Target, a VRR-NUC domain-containing protein from the Bacteroidota/Chlorobiota group: MRESDIQRKILKYLESQGGYAVKVVVANRSGVPDILYCLDGEFWAFEVKSPKGKQSPLQAWNQEQIEKAGGKYFVICSIEEVKQILGEYAKRKGNLQPTPN

Starting design, a 70-residue minibinder: SPLTEAERDRRANALALLAWIDAGVQAGRRGDPERARRIARRLVRPVLERFGDVLTPEEIRAARRIVEGQ

Computed backbone of the complex, before any changes:
């Protein structure tokens, strides 16, 4: 399965989970994550890689900044990984005790 | 003088990440806009620190507007 097919399936799944998902179409070598997902005011970044794909140095820098700022960043190669991430998030949210601020 | 290939790559990364941040702020208005803006503010600062030398003054001003709200 090609990365673009994976991205399309992920976008549809993320929309079904109640957030806003966009594919960011950017210039070559930008390092920007493929997918932006906004859920509960958080920035979720999904970088889609083939199983043998590697992050570029710019992608790694972007990941570091996003995580430091309080966003979430996931490098994934399948929709099953996204479903697991969102499934765990939904369980924690649906069963939450008040979390520490 | 024209930008080198390396400078063009740095500029492209900065502009694309700023657009990504802006999209996040717009999307966050439907959920928790204050939290989205706080995260965006924390992202814009390091982008400008690292890449400001390849951005125009207008682009730097536009980046700051992303996180000013409204």
């Amino acid at each position: 399965m090609r990365e673009s097919d994976i991205q399309r399936k992920i976008l549809k799944y993320l929309e079904s989970q109640g957030g806003y998902a966009v594919k960011v179409v950017v210039a070559n070598r930008s390092g920007v994550p493929d997918i932006l997902y906004c859920l509960d005011g958080e920035f979720w970044a999904f970088e889609v890689k083939s199983p043998k794909g590697k992050q570029s140095p710019l992608q790694a820098w972007n990941q570091e900044q996003i995580e430091k700022a309080g966003g979430k960043y996931f490098v994934i190669c399948s929709i099953e990984e996204v479903k697991q991430i969102l499934g765990e998030y939904a369980k924690r949210k649906g069963n939450l005790q008040p979390t520490p601020n | 003088s024209p930008l080198t290939e390396a400078e063009r790559d740095r500029r492209a990364n900065a502009l694309a990440l700023l657009a990504w941040i802006d999209a996040g702020v717009q999307a966050g208005r439907r959920g928790d806009p204050e939290r989205a803006r706080r995260i965006a503010r924390r992202l814009v600062r390091p982008v400008l620190e690292r890449f400001g030398d390849v951005l125009t003054p207008e682009e730097i001003r536009a980046a700051r507007r992303i996180v000013e709200g409204q």

The site was a hydrophobic patch around the target's strand residues Leu36 and Phe43, bordered by valine-rich loops and a helix bearing Trp61, Gln65, Ile66 and Ala69. The binder's first helix laid Trp20 on this patch, while its second presented Ile39, Leu43 and Pro46 to the target's helix.

All structures and effects on binding described here were computed, not measured. Each trial was compared with the template, the best design up to that point.

## Trial 1: W20Y, P46I, R50P

With W20Y, P46I and R50P in place, the binder was predicted to underperform the template. Binder Trp20 had spanned the target's Val24, Val32, Pro33, Leu36, Phe43, Ala45 and Ile66, and the smaller tyrosine gave up Val32 and Ala45. Binder Ile46 kept the target's Gln65 but lost Trp61. Pro50 still met that tryptophan, though proline can strain a helix. Any of the three could have contributed.

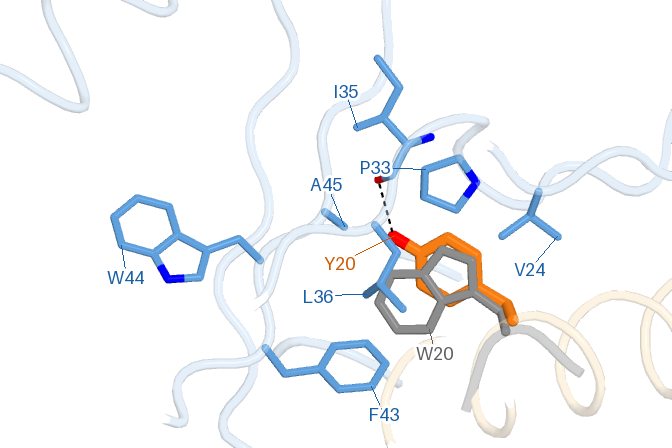
W20Y near target Val24, Pro33, Leu36 and Phe43, with the old side chain gray, the new one orange and the target's residues blue. Only one of the repeated predictions is pictured each time, with dashes for its possible hydrogen bonds; the text goes by what most predictions agree on, which may be fewer bonds.

## Trial 2: I21M, R35I, L43D

Swapped into the template, I21M, R35I and L43D severely impaired predicted binding. No reliable bound structure emerged. Binder Leu43 had nestled among the target's Phe43, Gln65, Ile66 and Ala69, where a charged aspartate would probably be costly to bury. R35I also removed the charge that paired with target Glu42, while I21M altered a marginal contact.

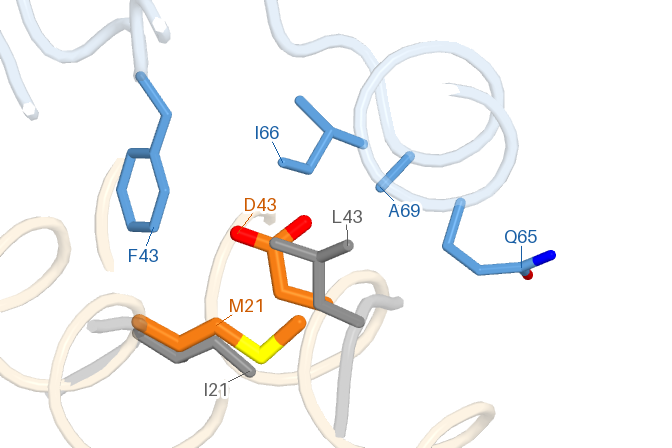
L43D and I21M, laid onto the template's pose, with target Phe43, Gln65, Ile66 and Ala69.

## Trial 3: W20L

For predicted binding, W20L was very harmful. The leucine still reached the target's Pro33, Leu36 and Phe43, but lost Val24, Val32, Ala45 and Ile66. This lone substitution suggested that hydrophobicity was not enough here, and that the patch needed the breadth of tryptophan's indole ring.

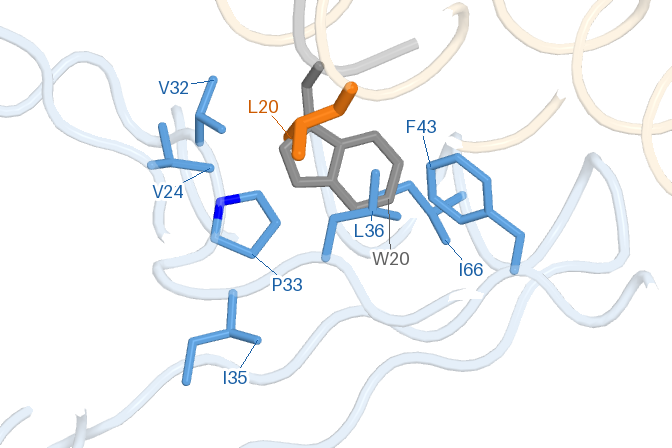
W20L with target Val24, Val32, Pro33, Leu36, Phe43 and Ile66.

## Trial 4: A19V, R50E

With A19V and R50E in place, the binder outperformed the template in the prediction. Binder Ala19 had made no lasting contact, whereas the larger valine reached target Val26. Glu50 lay against target Trp61, as the arginine had, and binder Trp20 gained a hydrogen bond to the backbone of target Pro33. The added nonpolar contact may have helped, but neither substitution was tested alone. Both were carried forward.

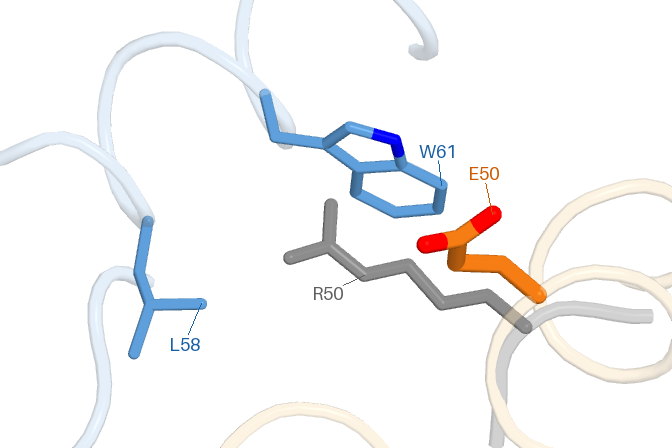
R50E with target Leu58 and Trp61.

## Trial 5: W20Y, G24Y

Introducing W20Y and G24Y sharply weakened predicted binding. The complex could not be modelled with confidence. Binder Gly24 had sat just off the target's Leu36 and Phe43, probably leaving little room for a ring. Tyrosine at position 20 also removed the indole and, presumably, its hydrogen bond to target Pro33.

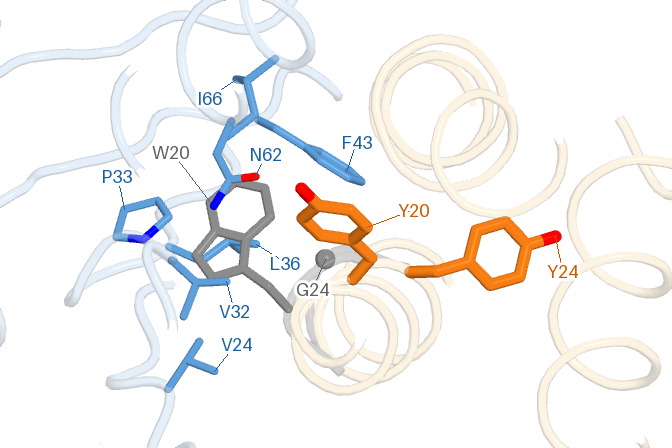
W20Y and G24Y, laid onto the template's pose, with target Val24, Pro33, Leu36 and Phe43.

## Trial 6: D32N

For binding to the target, D32N was predicted to be beneficial. Asp32, in a binder loop, had only grazed target Gly41, while the asparagine settled against target Asp40. Binder Arg35 switched its salt bridge from target Glu42 to Asp40. A neutral amide of similar size plausibly relieved repulsion near these acidic residues. This design became the template.

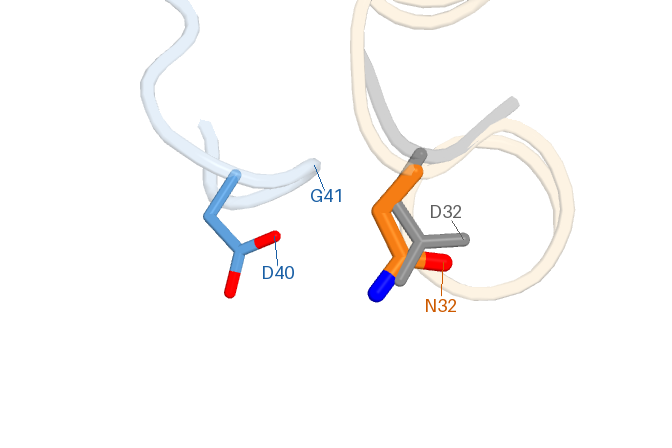
D32N with target Asp40 and Gly41.

## Trial 7: P46F

With P46F in place, the binder was predicted to fall far below the template. Binder Pro46 had rested on the target's Trp61 and Gln65, but the phenylalanine left Trp61 and lay against Gln65, Lys68 and Ala69. Binder Trp20 lost its hydrogen bond to target Pro33, and binder Asn32 parted from target Asp40. In this setting, the bulky ring seemed to disturb distant contacts.

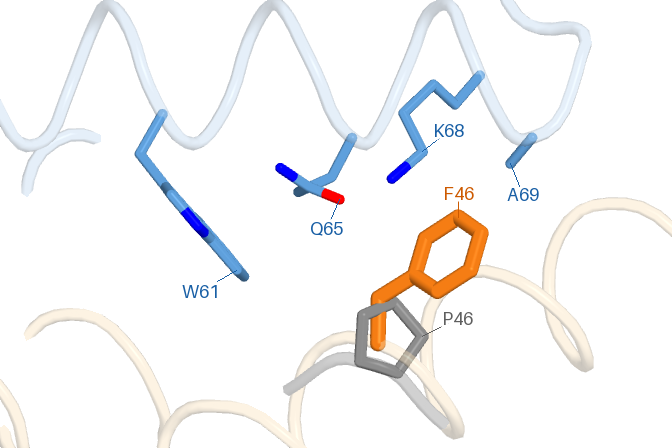
P46F with target Trp61, Gln65, Lys68 and Ala69.

## Trial 8: D9Q, G24E, R42M

Swapped into the template, D9Q, G24E and R42M greatly impaired predicted binding. No dependable pose was found. Binder Asp9 had formed a salt bridge with target Arg29, and binder Arg42 a hydrogen bond to the backbone of target Ala69, and neither replacement kept the charge. G24E placed an acid beside the target's nonpolar Leu36, Cys38 and Phe43. Each was a plausible liability.

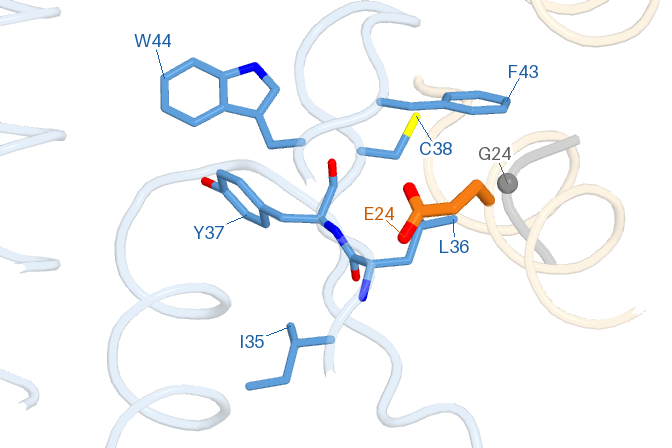
G24E, laid onto the template's pose, with target Leu36, Cys38 and Phe43.

## Trial 9: A16V, A36T, P46F

For predicted binding, the combination of A16V, A36T and P46F was beneficial. The binder shifted on the target. Its Val16 met target Val22, where the alanine had touched Val26 and Val32. Its Thr36 kept the alanine's contacts with target Gly41 and Phe43 and added a hydrogen bond to the Gly41 backbone, which suits a small hydroxyl side chain. Binder Phe46 lay along target Asn62 and Gln65.

Since P46F alone had fared badly, one or both partners probably allowed a pose that accommodated the ring. All three substitutions entered the template.

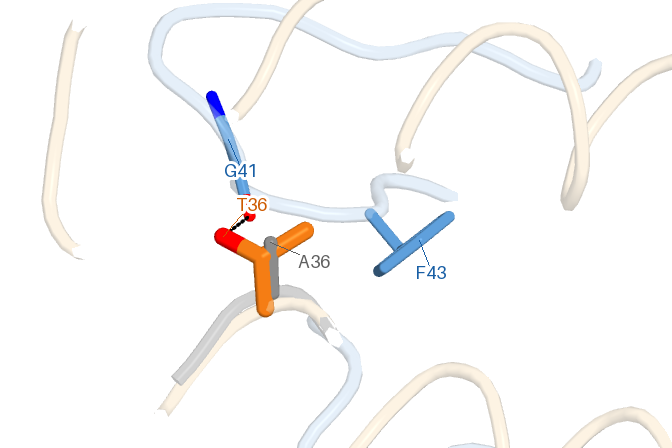
A36T with target Gly41 and Phe43, the old binder laid onto the new pose.

## Trial 10: A12M, I39S, R42W

With A12M, I39S and R42W in place, the binder was predicted to underperform the template by a wide margin. The pose moved, and binder Met12 lost the alanine's contact with target Val26. Binder Ile39 had covered the target's Phe43, Ala69 and Gly70, whereas serine kept Phe43 and hydrogen-bonded to the Ala69 backbone. Binder Trp42 spread over target Gln65, Ile66 and Ala69 but lacked the arginine's hydrogen bond. The new contacts evidently did not repay the losses.

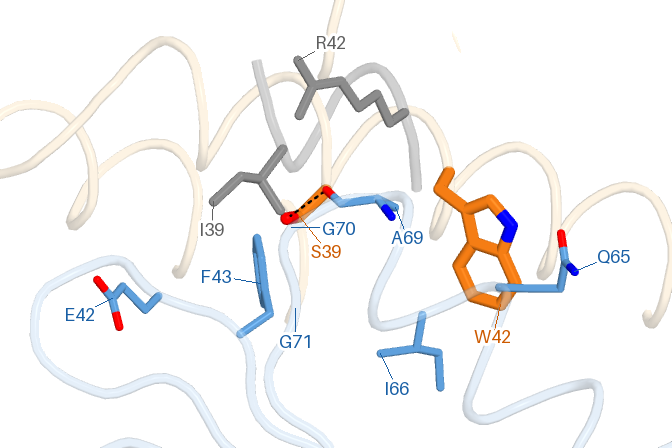
I39S and R42W with target Phe43, Gln65, Ile66, Ala69 and Gly70.

## Trial 11: I21T, L43M

Placed in the template, I21T and L43M strongly reduced predicted binding. Binder Ile21 and Leu43 had both pressed against target Phe43. The smaller, more polar threonine hardly reached it, and the methionine lost both Phe43 and target Ile66, keeping only Ala69. Branched hydrophobic side chains appeared to fill this central region better.

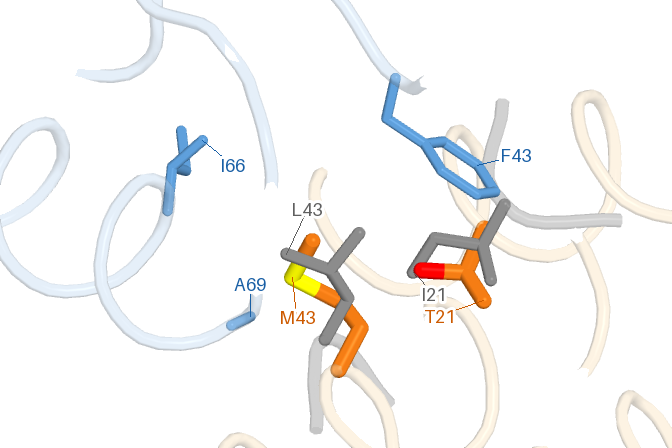
L43M and I21T with target Phe43, Ile66 and Ala69.

## Trial 12: L17F, G24S, F46A

In the prediction, L17F, G24S and F46A were together very harmful to binding. The binder changed position, and its Phe17 met the target's Trp61 and Ile66, where leucine had covered Val32 and Leu36. Binder Ser24 touched target Phe43, and binder Ala46 traded target Asn62 for Trp61. Binder Val16 also left target Val22, so the altered side-chain sizes may have undone the fit reached in trial 9.

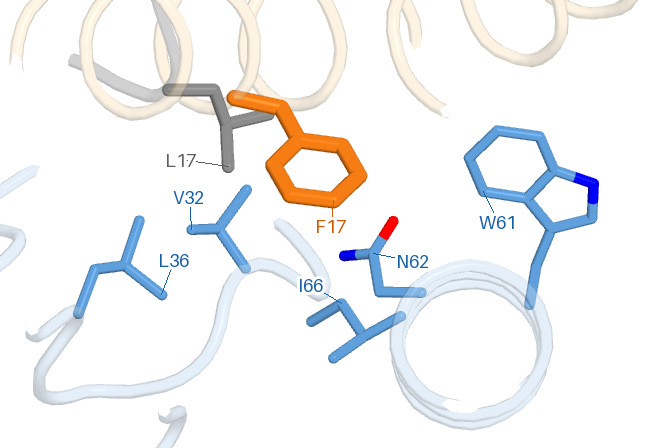
L17F with target Val32, Leu36, Trp61 and Ile66.

## Trial 13: A6L, I21F

With A6L and I21F in place, the binder's predicted binding fell below the template's. Binder Leu6 made fuller contact with target Arg29 than the alanine had, and binder Phe21 met target Phe43, as the isoleucine had. The contacts did not explain the decline.

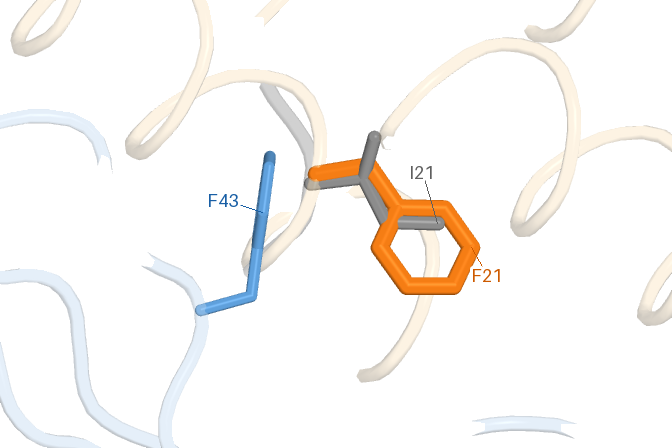
I21F with target Phe43.

## Trial 14: V19M, W20F, R42M

Swapped into the template, V19M, W20F and R42M badly impaired predicted binding. The binder could not be placed reliably. In the template, its Trp20 donated a hydrogen bond to the backbone of target Tyr37, which a phenylalanine ring cannot do. R42M likewise removed the side-chain donor for target Ala69, and V19M changed the residue resting on target Tyr20. The individual costs could not be separated.

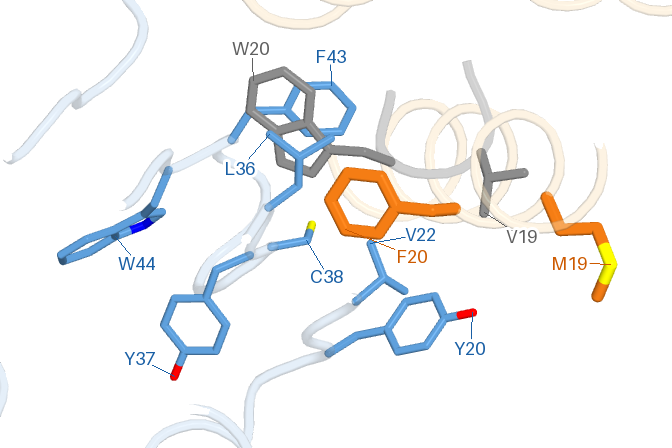
W20F and V19M with target Tyr20, Leu36, Tyr37 and Phe43.

## Trial 15: R10K, A40S

For predicted binding, R10K and A40S were essentially inconsequential. Binder Lys10, like the arginine, only brushed target Ser30, and binder Ser40 kept the alanine's contact with target Phe43. Both were conservative in size and charge, which probably explained the tolerance. Binder Arg42 lost its hydrogen bond to target Ala69, suggesting that this bond was dispensable. The template was unchanged.

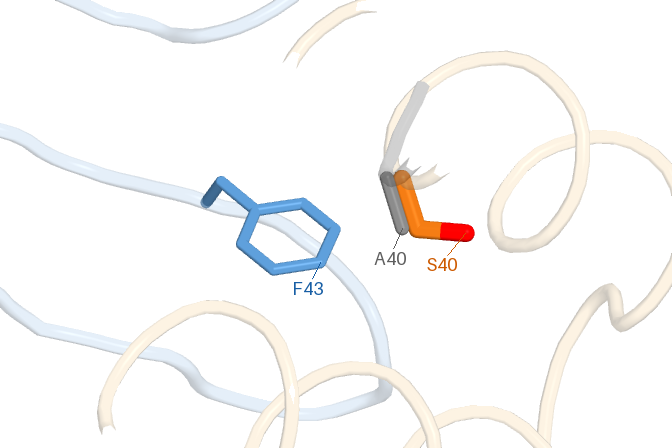
A40S with target Phe43.

## Trial 16: D9K, A27L, R35G

With D9K, A27L and R35G in place, the binder was expected to underperform the template. Reversing the charge at binder position 9 broke the salt bridge to target Arg29 and left the lysine against target Asn28. Binder Gly35 lost the arginine's salt bridge to target Glu42. A new contact between binder Leu27 and target Tyr20 apparently did not compensate.

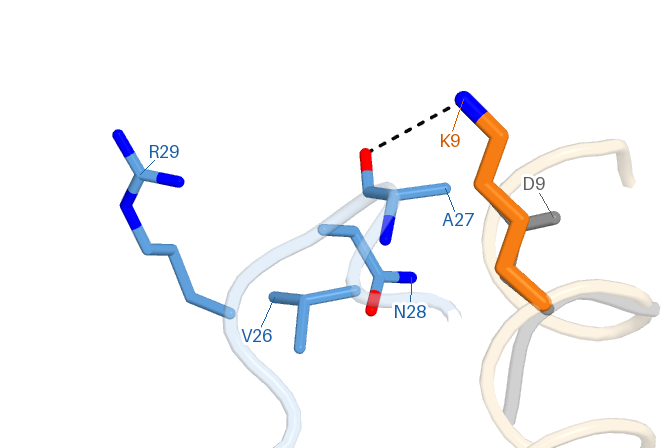
D9K with target Val26, Asn28 and Arg29.

## Trial 17: D9I, R42M, F46R

Introducing D9I, R42M and F46R caused a large drop in predicted binding. Binder Ile9 touched target Arg29 without a salt bridge, and binder Met42 touched target Ala69 without a hydrogen bond. Binder Arg46 met target Trp61 and hydrogen-bonded to Gln65. As in trial 12, replacing Phe46 coincided with a shifted pose, hinting that the ring helped to seat this template.

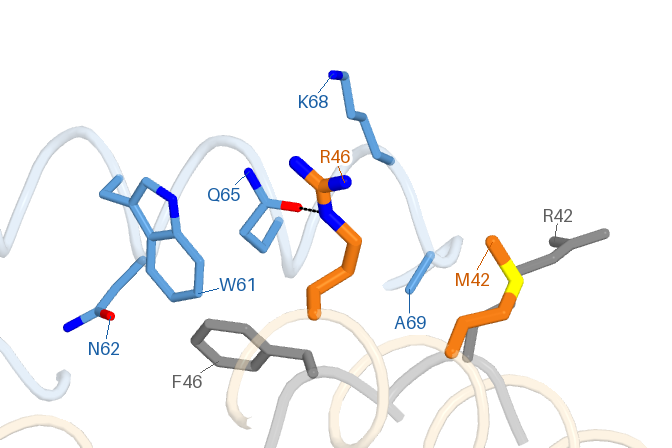
F46R and R42M with target Trp61, Asn62, Gln65 and Ala69.

## Trial 18: W20F, R35K, I39N

For binding to the target, W20F, R35K and I39N were predicted to be highly damaging. No trustworthy complex was obtained. R35K preserved the charge that paired with target Glu42, so the likelier causes were the loss of the binder's indole and the polar asparagine where binder Ile39 had covered target Phe43 and Ala69.

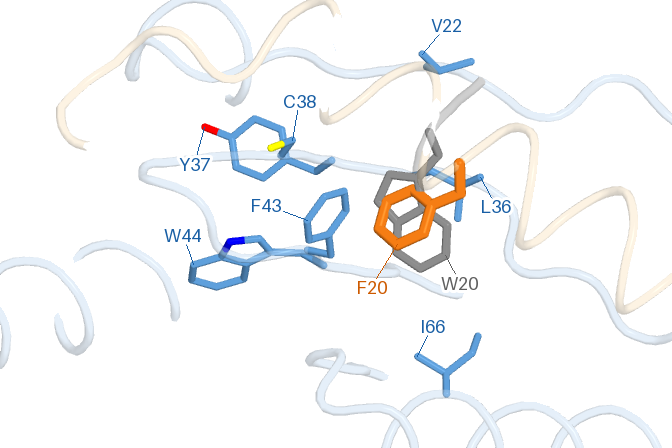
W20F with target Leu36, Tyr37, Phe43 and Ile66.

## The final design

The best design came from trial 9 and carried A16V, A19V, D32N, A36T, P46F and R50E. Its interface was modelled with confidence, and its predicted binding was far better than the starting design's.

Final sequence: SPLTEAERDRRANALVLLVWIDAGVQAGRRGNPERTRRIARRLVRFVLEEFGDVLTPEEIRAARRIVEGQ

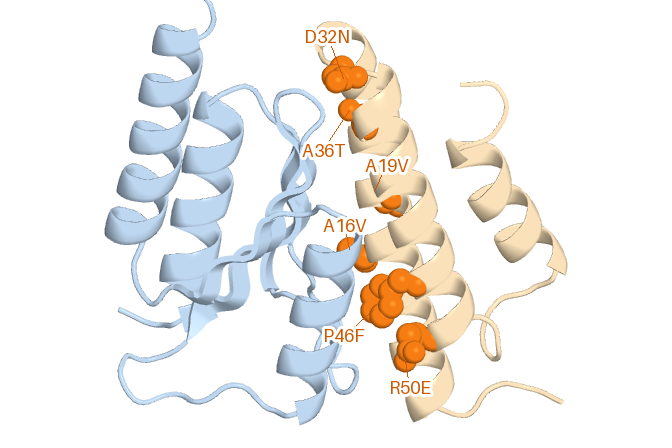
The final complex, with the target pale blue, the binder pale orange and the side chains that differ from the start as orange spheres.

## What the target wants from a binder

The predictions favored a tryptophan at binder position 20, covering the target's Leu36, Phe43 and Ile66 and hydrogen-bonding to nearby backbone. Every variant lacking it fared worse. Around it, they favored branched hydrophobic residues at binder positions 17, 21, 39 and 43, glycine at 24 and a small side chain at 40, though this evidence came from combined substitutions.

At the rim, they favored a neutral binder Asn32 near the target's acidic Asp40, and designs that kept binder Asp9 opposite target Arg29 and binder Arg35 opposite target Glu42. Variants replacing binder Arg42 all fared poorly, but always carried other changes. Binder Val19 and Glu50 were favored as a pair, and Phe46 only in company with Val16 and Thr36.

The predictions argued against shrinking the central tryptophan, placing charged or strongly polar groups on the Phe43 patch, crowding binder position 24 and giving up the flanking charge pairs.